Researcher: Which surface of the target does the binder cover?

Modeller: A mostly helical, greasy one. Met55, Leu58, Leu64, Phe68, Leu71 and Leu74 form its oily core, Ile78 and Trp82 extend it, and Gln59, Lys67, Glu75, Lys79 and Asn83 add polar spots. A loop with Leu85, Met87 and Glu88 closes one end. The target is a plant importin N-terminal domain-containing protein, and the binder is a 92-residue minibinder.

Researcher: These are the two starting sequences.
Target: MAAEKLRDLSQPIDVALLDATVAAFYGTGSKEERTAADQILRDLQNNPDMWLQVMHILQNTKNLNTKFFALQVLERVIKYRWNALPME
Starting binder: SSSSEIESVLEFLRRLLAVFGISSEEVRREIREAVREWQRERKKDKAKAKAAIRRLILRILKIFLKALRGNPGGNVEKLEERLEKFKARLRD

The two are predicted to dock like this:
């Protein structure tokens, strides 16, 4: 599974690959397959640059679970990394 | 500048609503009113205004996340029904 490419955020994320990874996490495959998908998704959530991808993901997926994941990423960033922004 | 930040917030919210198929003029009006209240509060106290923006965004995200939960079949009509409650919660 080439899902390791998802961790490279220097390019727009491959949404079809993300959808496949999300589907694997929620699927009925082996525990090993679901655990591997889970780890990739958690690594994405922990990456501080992931929030820059959220709108791209939302605009290019038809999968509601993927939309849910993208909104969770954004929520976490706003909750825990809300730094002092310019309030000019 | 502050007008650039307001435009960025409005653009982000507009794109988010478009992604979920929300084009109701009433919802757009509610968002514009909330932004205007934020502008007034910012003039009084910058720290309060910054906190108010964060709370507003988190309230919107909670509504969207709740609307997406428990609907794995992708039923857009039920999602829209949950988002229509958005205007009532925004006024709180």
């Amino acid at each position: 599974m080439a899902a390791e490419k998802l961790r490279d955020l220097s390019q727009p994320i491959d949404v079809a690959l993300l959808d496949a990874t999300v589907a694997a996490f929620y699927g009925t495959g082996s525990k090993e397959e679901r655990t591997a998908a889970d780890q990739i998704l958690r690594d994405l959530q922990n990456n501080p640059d992931m929030w820059l991808q959220v709108m791209h993901i939302l605009q290019n997926t038809k999968n509601l679970n993927t939309k849910f994941f993208a909104l969770q990423v954004l929520e976490r960033v706003i909750k825990y990394r809300w730094n002092a922004l310019p309030m000019e | 500048s502050s007008s650039s930040e307001i435009e960025s917030v409005l653009e982000f919210l507009r794109r988010l609503l478009a992604v979920f198929g929300i084009s109701s003029e009433e919802v757009r009006r509610e968002i514009r009113e909330a932004v205007r209240e934020w502008q007034r509060e910012r003039k009084k106290d910058k720290a309060k205004a910054k906190a108010a923006i964060r709370r507003l965004i988190l309230r919107i995200l909670k509504i969207f996340l709740k609307a997406l939960r428990g609907n794995p079949g992708g039923n857009v009509e039920k999602l829209e029904e949950r988002l229509e409650k958005f205007k009532a919660r925004l006024r709180d």

Modeller: On the binder, helices 1 and 3 do the touching. Phe12, Arg15, Val19 and Phe20 come from helix 1; Lys50, Ile53, Arg54, Ile57, Leu58, Leu61, Phe64, Leu65 and Leu68 come from helix 3. Every structure and binding effect we discuss is a computed estimate, not a measurement, and would need testing at the bench.

Researcher: Round one is leucine 65 to glycine, alone. On helix 3, Leu65 packs against the target's Phe68, Leu71 and Glu75. What happens?

Modeller: Predicted affinity falls, and the incumbent stays. The variant's pose is too uncertain to read new contacts. Glycine has no side chain to fill the greasy spot and tends to loosen a helix, which probably explains the loss.

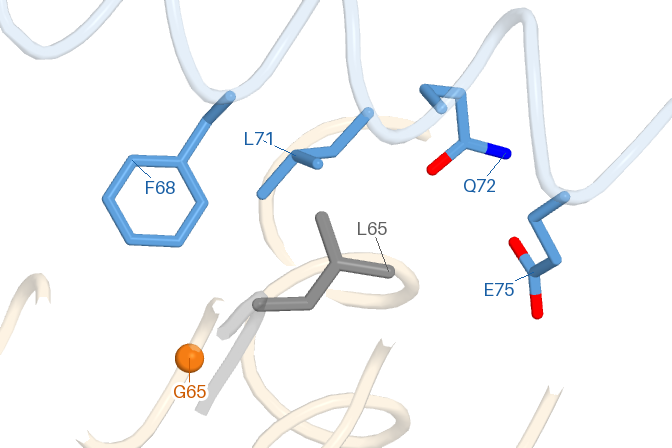
Leucine 65 to glycine, with the old side chain in gray, the new residue in orange and target residues Phe68, Leu71, Gln72 and Glu75 in blue. In every panel, a dashed line is a polar contact in that particular model; the discussion ignores those that don't recur across predictions.

Researcher: Round two combines serine 2 to arginine, glutamate 5 to tryptophan and arginine 54 to methionine. Ser2 has no steady contact, Glu5 only grazes the target's Met87 and Glu88, and Arg54 hydrogen-bonds to the backbone of Ile78 and Lys79 while lying against Trp82.

Modeller: The trio is inferior by the score, so none of it is kept. Its pose is unclear too. Methionine can't replace arginine's charged hydrogen bonding, a likely part of the cost, but the three mutations can't be separated.

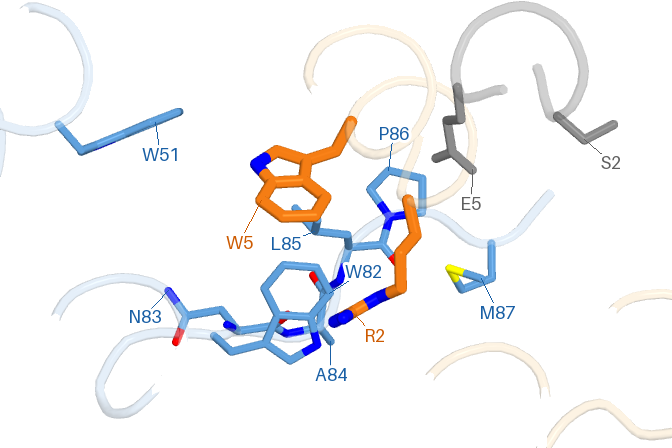
Glutamate 5 to tryptophan and serine 2 to arginine, laid onto the earlier design's pose, near target residues Trp82, Asn83, Leu85 and Met87.

Researcher: Round three pairs leucine 16 to glutamate with leucine 61 to isoleucine. Leu16, on helix 1, lightly touches the target's Met55, Leu58 and Leu71; Leu61, on helix 3, packs on Leu74 and Glu75.

Modeller: That pair is expected to reduce affinity, and the incumbent stands. No new contacts can be read with confidence. A negative charge facing an oily patch is the likelier problem, though the isoleucine could contribute.

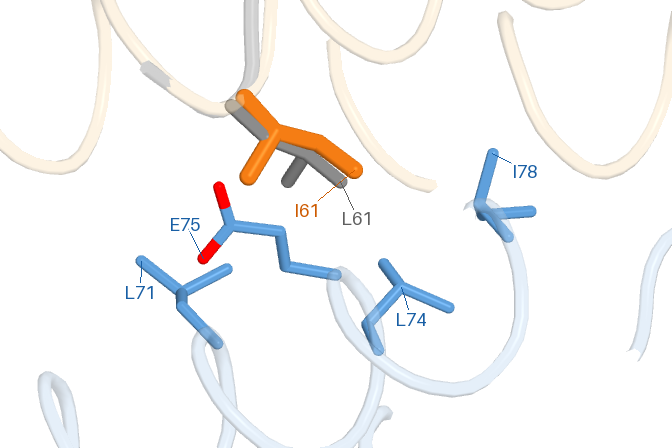
Leucine 61 to isoleucine, beside target residues Leu71, Leu74, Glu75 and Ile78.

Researcher: Round four takes serine 2 to asparagine, arginine 15 to lysine and arginine 54 to methionine. Arg15, on helix 1, packs on the target's Met55 and hydrogen-bonds to Gln59. The other two start as in round two.

Modeller: Predicted to be harmful, so all three are dropped. The modelled pose is again unsettled. Lysine keeps the positive charge at 15, but methionine gives up the polar group at 54, which may matter more. The test doesn't isolate either.

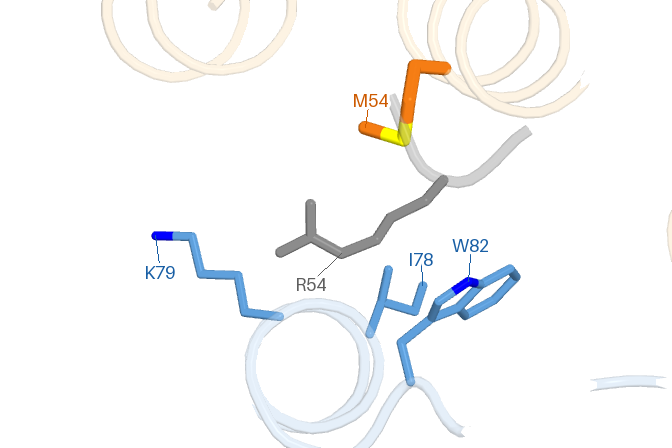
Arginine 54 to methionine, laid onto the earlier design's pose, beside target residues Ile78, Lys79 and Trp82.

Researcher: Round five is a single mutation in the loop before helix 1, serine 1 to leucine. Ser1 makes no lasting contact.

Modeller: Even so, predicted affinity drops, and serine stays. The model doesn't settle on where the leucine goes, and the contacts don't explain the result.

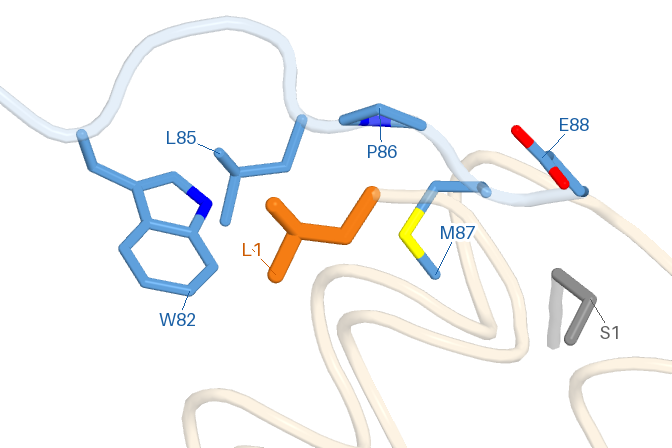
Serine 1 to leucine, laid onto the earlier design's pose, near target residues Trp82, Leu85, Pro86, Met87 and Glu88.

Researcher: In round six, lysine 46 becomes aspartate and arginine 54 becomes leucine, both on helix 3. Lys46 is only just within reach of the target's Glu88; Arg54 has its backbone hydrogen bonds and its contact with Trp82.

Modeller: The double mutant scores below the incumbent, which is unchanged. Its interface can't be read reliably. Aspartate puts a negative charge near a negative glutamate, and leucine can't make arginine's hydrogen bonds; either or both could be responsible.

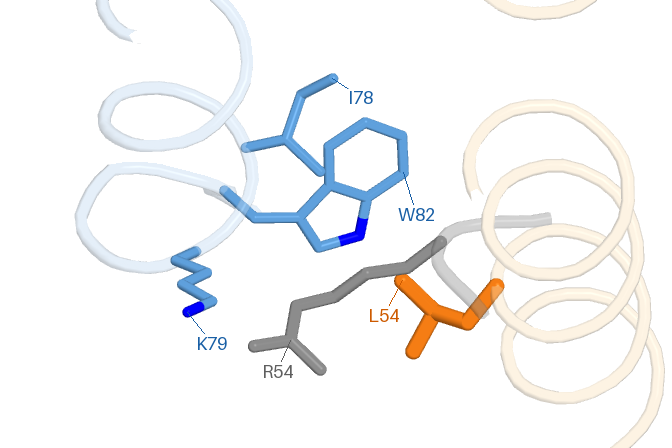
Arginine 54 to leucine, laid onto the earlier design's pose, beside target residues Ile78, Lys79 and Trp82.

Researcher: Round seven stays on helix 1: glutamate 5 to aspartate, phenylalanine 12 to valine, arginine 15 to glutamine. Phe12 packs on the target's Met55 and Leu74, Arg15 holds Met55 and Gln59, and Glu5 makes its light touch on the loop.

Modeller: Together they are expected to weaken binding, so none is carried forward. The new pose is not dependable. Valine is much smaller than phenylalanine and probably fills less of the space by Met55 and Leu74, but the blame is shared among three.

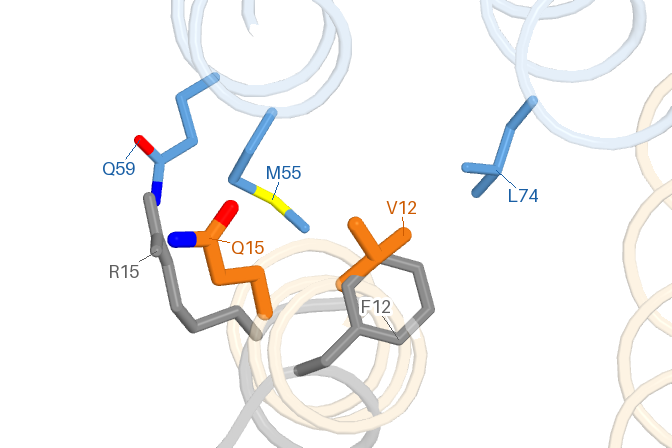
Phenylalanine 12 to valine and arginine 15 to glutamine, laid onto the earlier design's pose, beside target residues Met55, Gln59 and Leu74.

Researcher: Round eight has glutamate 5 to methionine, leucine 16 to alanine and phenylalanine 64 to histidine. Phe64, on helix 3, packs on the target's Leu71; Glu5 and Leu16 make only light contacts.

Modeller: Inferior by the score, and the incumbent holds. Where the new side chains sit is uncertain. Alanine is smaller and histidine more polar than what they replace, so a poorer match to the oily surface is plausible.

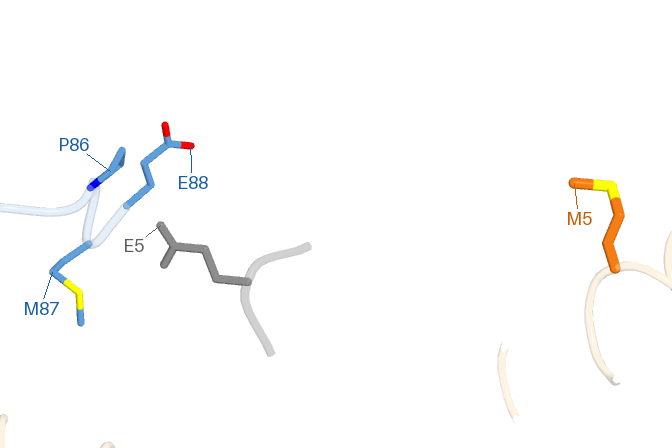
Glutamate 5 to methionine, laid onto the earlier design's pose, near target residues Pro86, Met87 and Glu88.

Researcher: Round nine changes three helix 3 residues: isoleucine 53 to tryptophan, arginine 54 to glutamate and phenylalanine 64 to tyrosine. Ile53 packs on the target's Trp82, Arg54 bonds to the backbone nearby, and Phe64 sits on Leu71.

Modeller: Predicted affinity falls again, and all three are discarded. No trustworthy contacts emerge. Glutamate reverses the charge at 54, next to the target's Lys79, and loses what arginine offers. The bulk of tryptophan may also fit badly, but the group can't tell us.

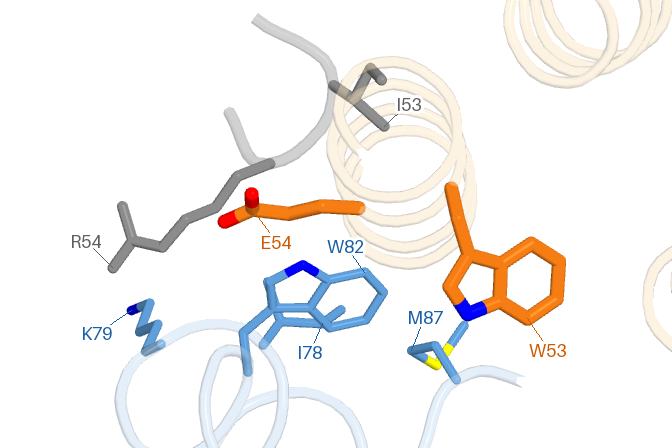
Arginine 54 to glutamate and isoleucine 53 to tryptophan, beside target residues Ile78, Lys79, Trp82 and Met87.

Researcher: Round ten goes to helix 4, with leucine 79 to phenylalanine on its own. Leu79 has no steady contact with the target.

Modeller: This one is superior by the score and becomes the new incumbent. Phe79 now packs on the target's Leu64. The larger aromatic side chain probably reaches a greasy neighbor that leucine didn't.

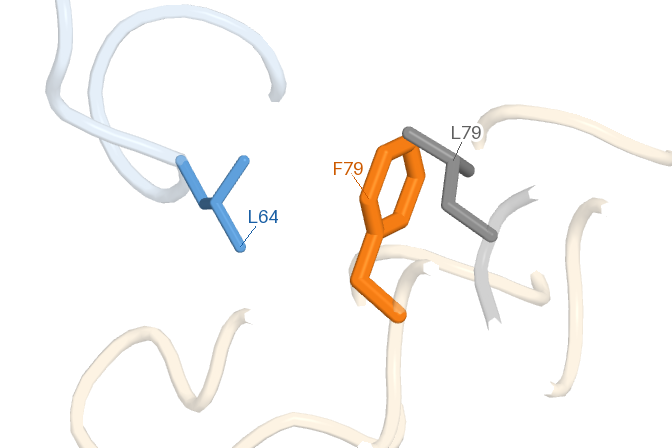
Leucine 79 to phenylalanine, beside target residue Leu64.

Researcher: With Phe79 in place, round eleven tries arginine 15 to glutamine, isoleucine 53 to leucine and isoleucine 57 to leucine. Arg15 now packs on Met55 without a clear bond to Gln59; Ile53 lies on Trp82, and Ile57 on Ile78 and Trp82.

Modeller: The set is predicted to be harmful, so the incumbent keeps all three original residues. The contacts of the variant are not resolved. Leucine is as greasy as isoleucine but shaped differently, so fit against Trp82 may suffer; losing the arginine's charge is another candidate.

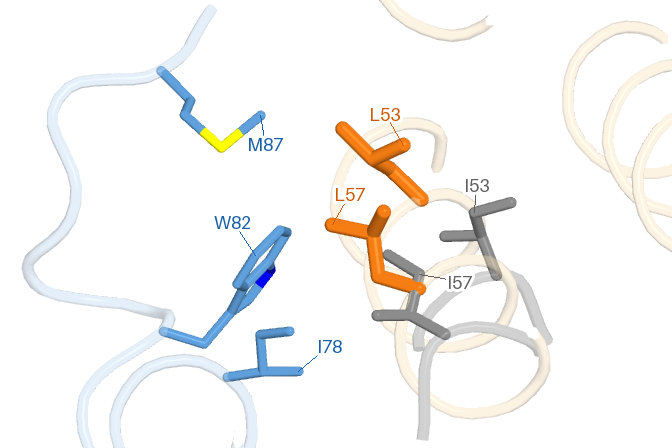
Isoleucine 57 to leucine and isoleucine 53 to leucine, beside target residues Ile78, Trp82 and Met87.

Researcher: Round twelve is asparagine 71 to alanine, a single mutation in the loop after helix 3. Asn71 lightly touches the target's Leu64 and Asn65.

Modeller: Predicted affinity goes down, and asparagine remains. The variant gives no clear pose. Alanine loses the polar group, but such slight contacts hardly account for the result.

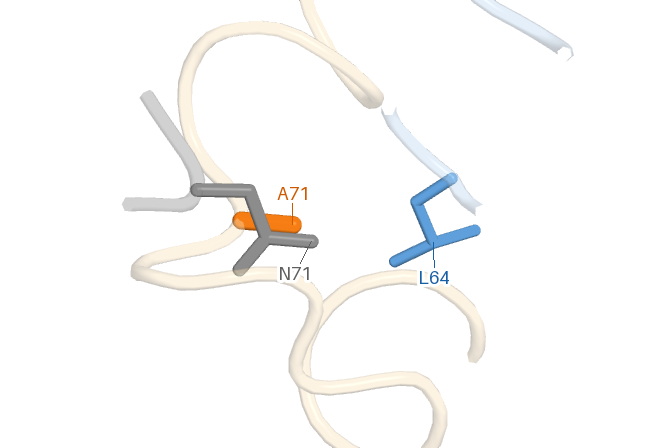
Asparagine 71 to alanine, beside target residue Leu64.

Researcher: Round thirteen joins glutamate 5 to lysine, leucine 58 to histidine and leucine 68 to valine. Glu5 now packs on the target's Met87, Leu58 on Ile78 and Lys79, and Leu68 on Leu64, Lys67 and Phe68.

Modeller: The combination is expected to reduce affinity by a wide margin, and it is rejected. Its pose is not clear enough to interpret. Histidine is more polar and valine shorter than leucine, so helix 3 probably loses greasy contact, though the lysine can't be excluded.

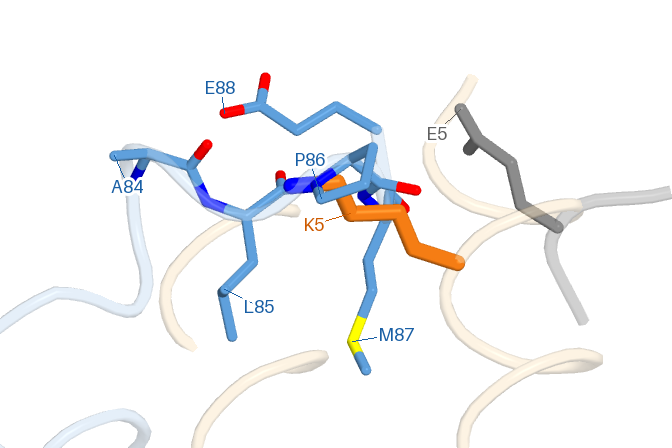
Glutamate 5 to lysine, laid onto the earlier design's pose, near target residues Ala84, Leu85, Pro86, Met87 and Glu88.

Researcher: Round fourteen is valine 9 to alanine with phenylalanine 64 to leucine. Val9, on helix 1, grazes the target's Met87; Phe64 packs on Leu71.

Modeller: The pair is predicted to be helpful, and both mutations join Phe79 in the incumbent. Ala9 still grazes Met87 and Leu64 still packs on the target's Leu71. Both new residues remain nonpolar, which suits the surface, but the contacts don't show where the gain comes from or which mutation supplies it.

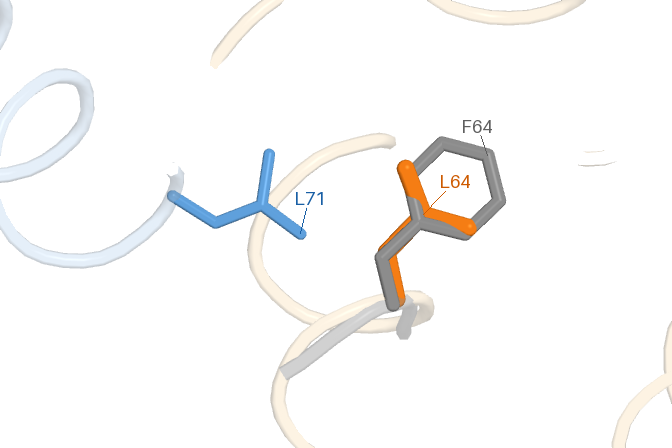
Phenylalanine 64 to leucine, beside target residue Leu71.

Researcher: Round fifteen tests arginine 15 to glutamine with leucine 83 to tyrosine. Arg15 packs on Met55; Leu83, on helix 4, has no steady contact.

Modeller: Predicted affinity falls steeply, and the incumbent stays. Yet Gln15 still packs on Met55, Tyr83 touches nothing steadily, and Phe20 even gains contact with the target's Leu58. Losing the positive charge at 15 may count, but the contacts don't explain so large a drop.

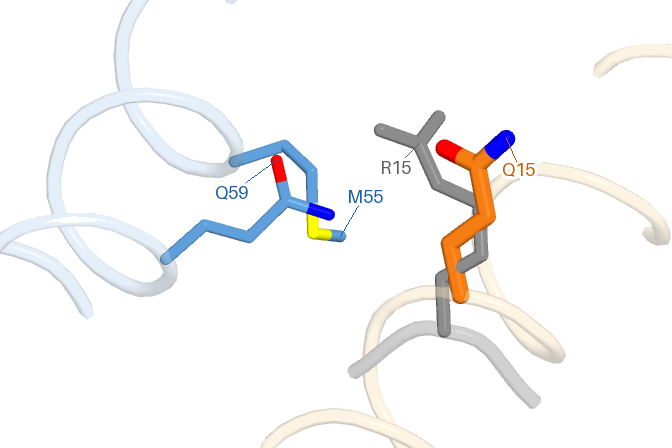
Arginine 15 to glutamine, beside target residues Met55 and Gln59.

Researcher: Round sixteen is leucine 16 to phenylalanine, alone. Leu16 makes light contact with the target's Met55, Leu58, Leu71 and Leu74.

Modeller: It is far inferior by the score, so leucine stays. Phe16 does pack on Leu58, Leu71 and Leu74, and Ser8 gains a hydrogen bond to the backbone of Met87. But Phe12 and Arg15 both lose Met55, and Phe20 loses Lys67. The bulkier ring probably pushes its neighbors out of place.

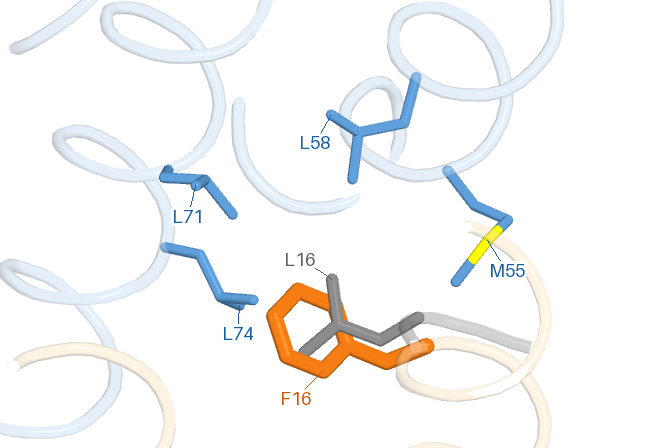
Leucine 16 to phenylalanine, beside target residues Met55, Leu58, Leu71 and Leu74.

Researcher: Round seventeen brings phenylalanine 20 to methionine, lysine 50 to arginine and leucine 65 to alanine. Phe20 packs on the target's Lys67 and Leu71, Lys50 on Trp82, and Leu65 on Phe68, Leu71 and Glu75.

Modeller: Together they are expected to enhance affinity, and all three enter the incumbent. Arg50 keeps Trp82 and adds hydrogen bonds to its backbone and to Asn83. Met20 packs on Leu58 and Leu71, while Ala65 keeps only Phe68. Leu16 now packs on Met55 and Leu74. Arginine's extra hydrogen-bonding capacity is a likely contributor, but no mutation is tested alone.

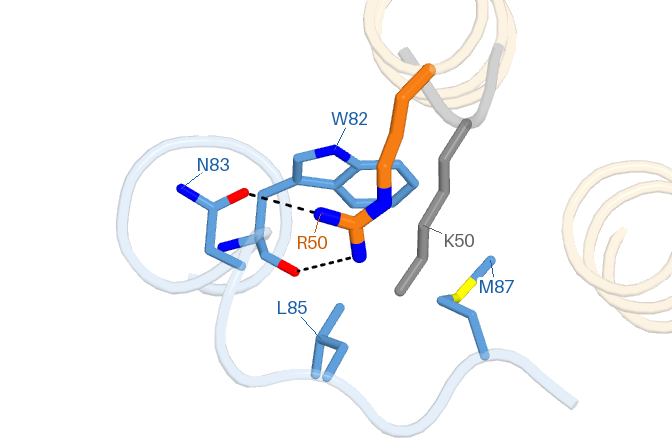
Lysine 50 to arginine, beside target residues Trp82, Asn83, Leu85 and Met87.

Researcher: Which design finishes on top?

Modeller: The round seventeen incumbent. It carries Ala9, Met20, Arg50, Leu64, Ala65 and Phe79, and is predicted to bind far better than the start.
Final binder: SSSSEIESALEFLRRLLAVMGISSEEVRREIREAVREWQRERKKDKAKARAAIRRLILRILKILAKALRGNPGGNVEKFEERLEKFKARLRD

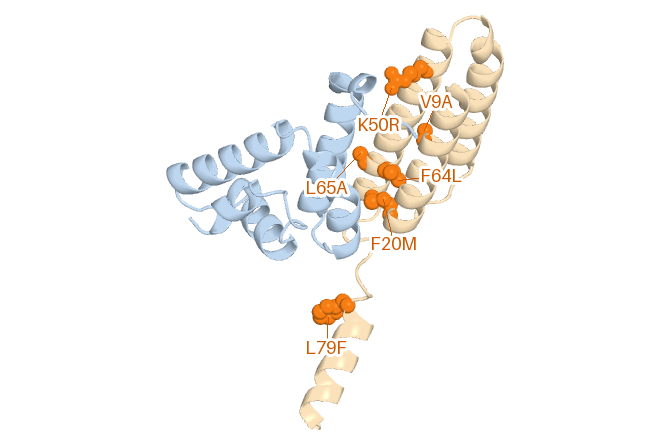
The whole final complex, with the target in pale blue, the binder in pale orange and the side chains that differ from the start as orange spheres.

Researcher: So what does this target want from a binder?

Modeller: The predictions favor two greasy helix faces with arginines at the Trp82 end. On helix 1, Phe12, Leu16, Val19 and Met20 cover Met55, Leu58, Leu71 and Leu74. Position 16 wants a medium-sized nonpolar residue: phenylalanine alone is much worse, and glutamate and alanine fail in company. On helix 3, Ile53, Ile57, Leu58, Leu61 and Leu68 are best left alone, although their replacements are only tested in groups.

Researcher: And the polar positions?

Modeller: Keep Arg54. Methionine, leucine and glutamate all appear in losing sets, and arginine holds the backbone of Ile78 and Lys79. Arg50 looks valuable beside Trp82 and Asn83, with its share of the gain unproven. Arg15 and Glu5 also look worth keeping, on similarly mixed evidence.

Researcher: Where is there room to change?

Modeller: Position 65 accepts alanine in a winning set but not glycine alone, so a small side chain may do where none does not. Position 64 takes leucine in a winning pair, while histidine and tyrosine sit in losing ones. Phe79 helps by itself, though its contact with Leu64 is not among the clear ones in the final pose. Avoid charge or extra polarity against the oily core, and don't assume residues with little contact are free to change: Ser1 and Asn71 each cost predicted affinity when mutated alone.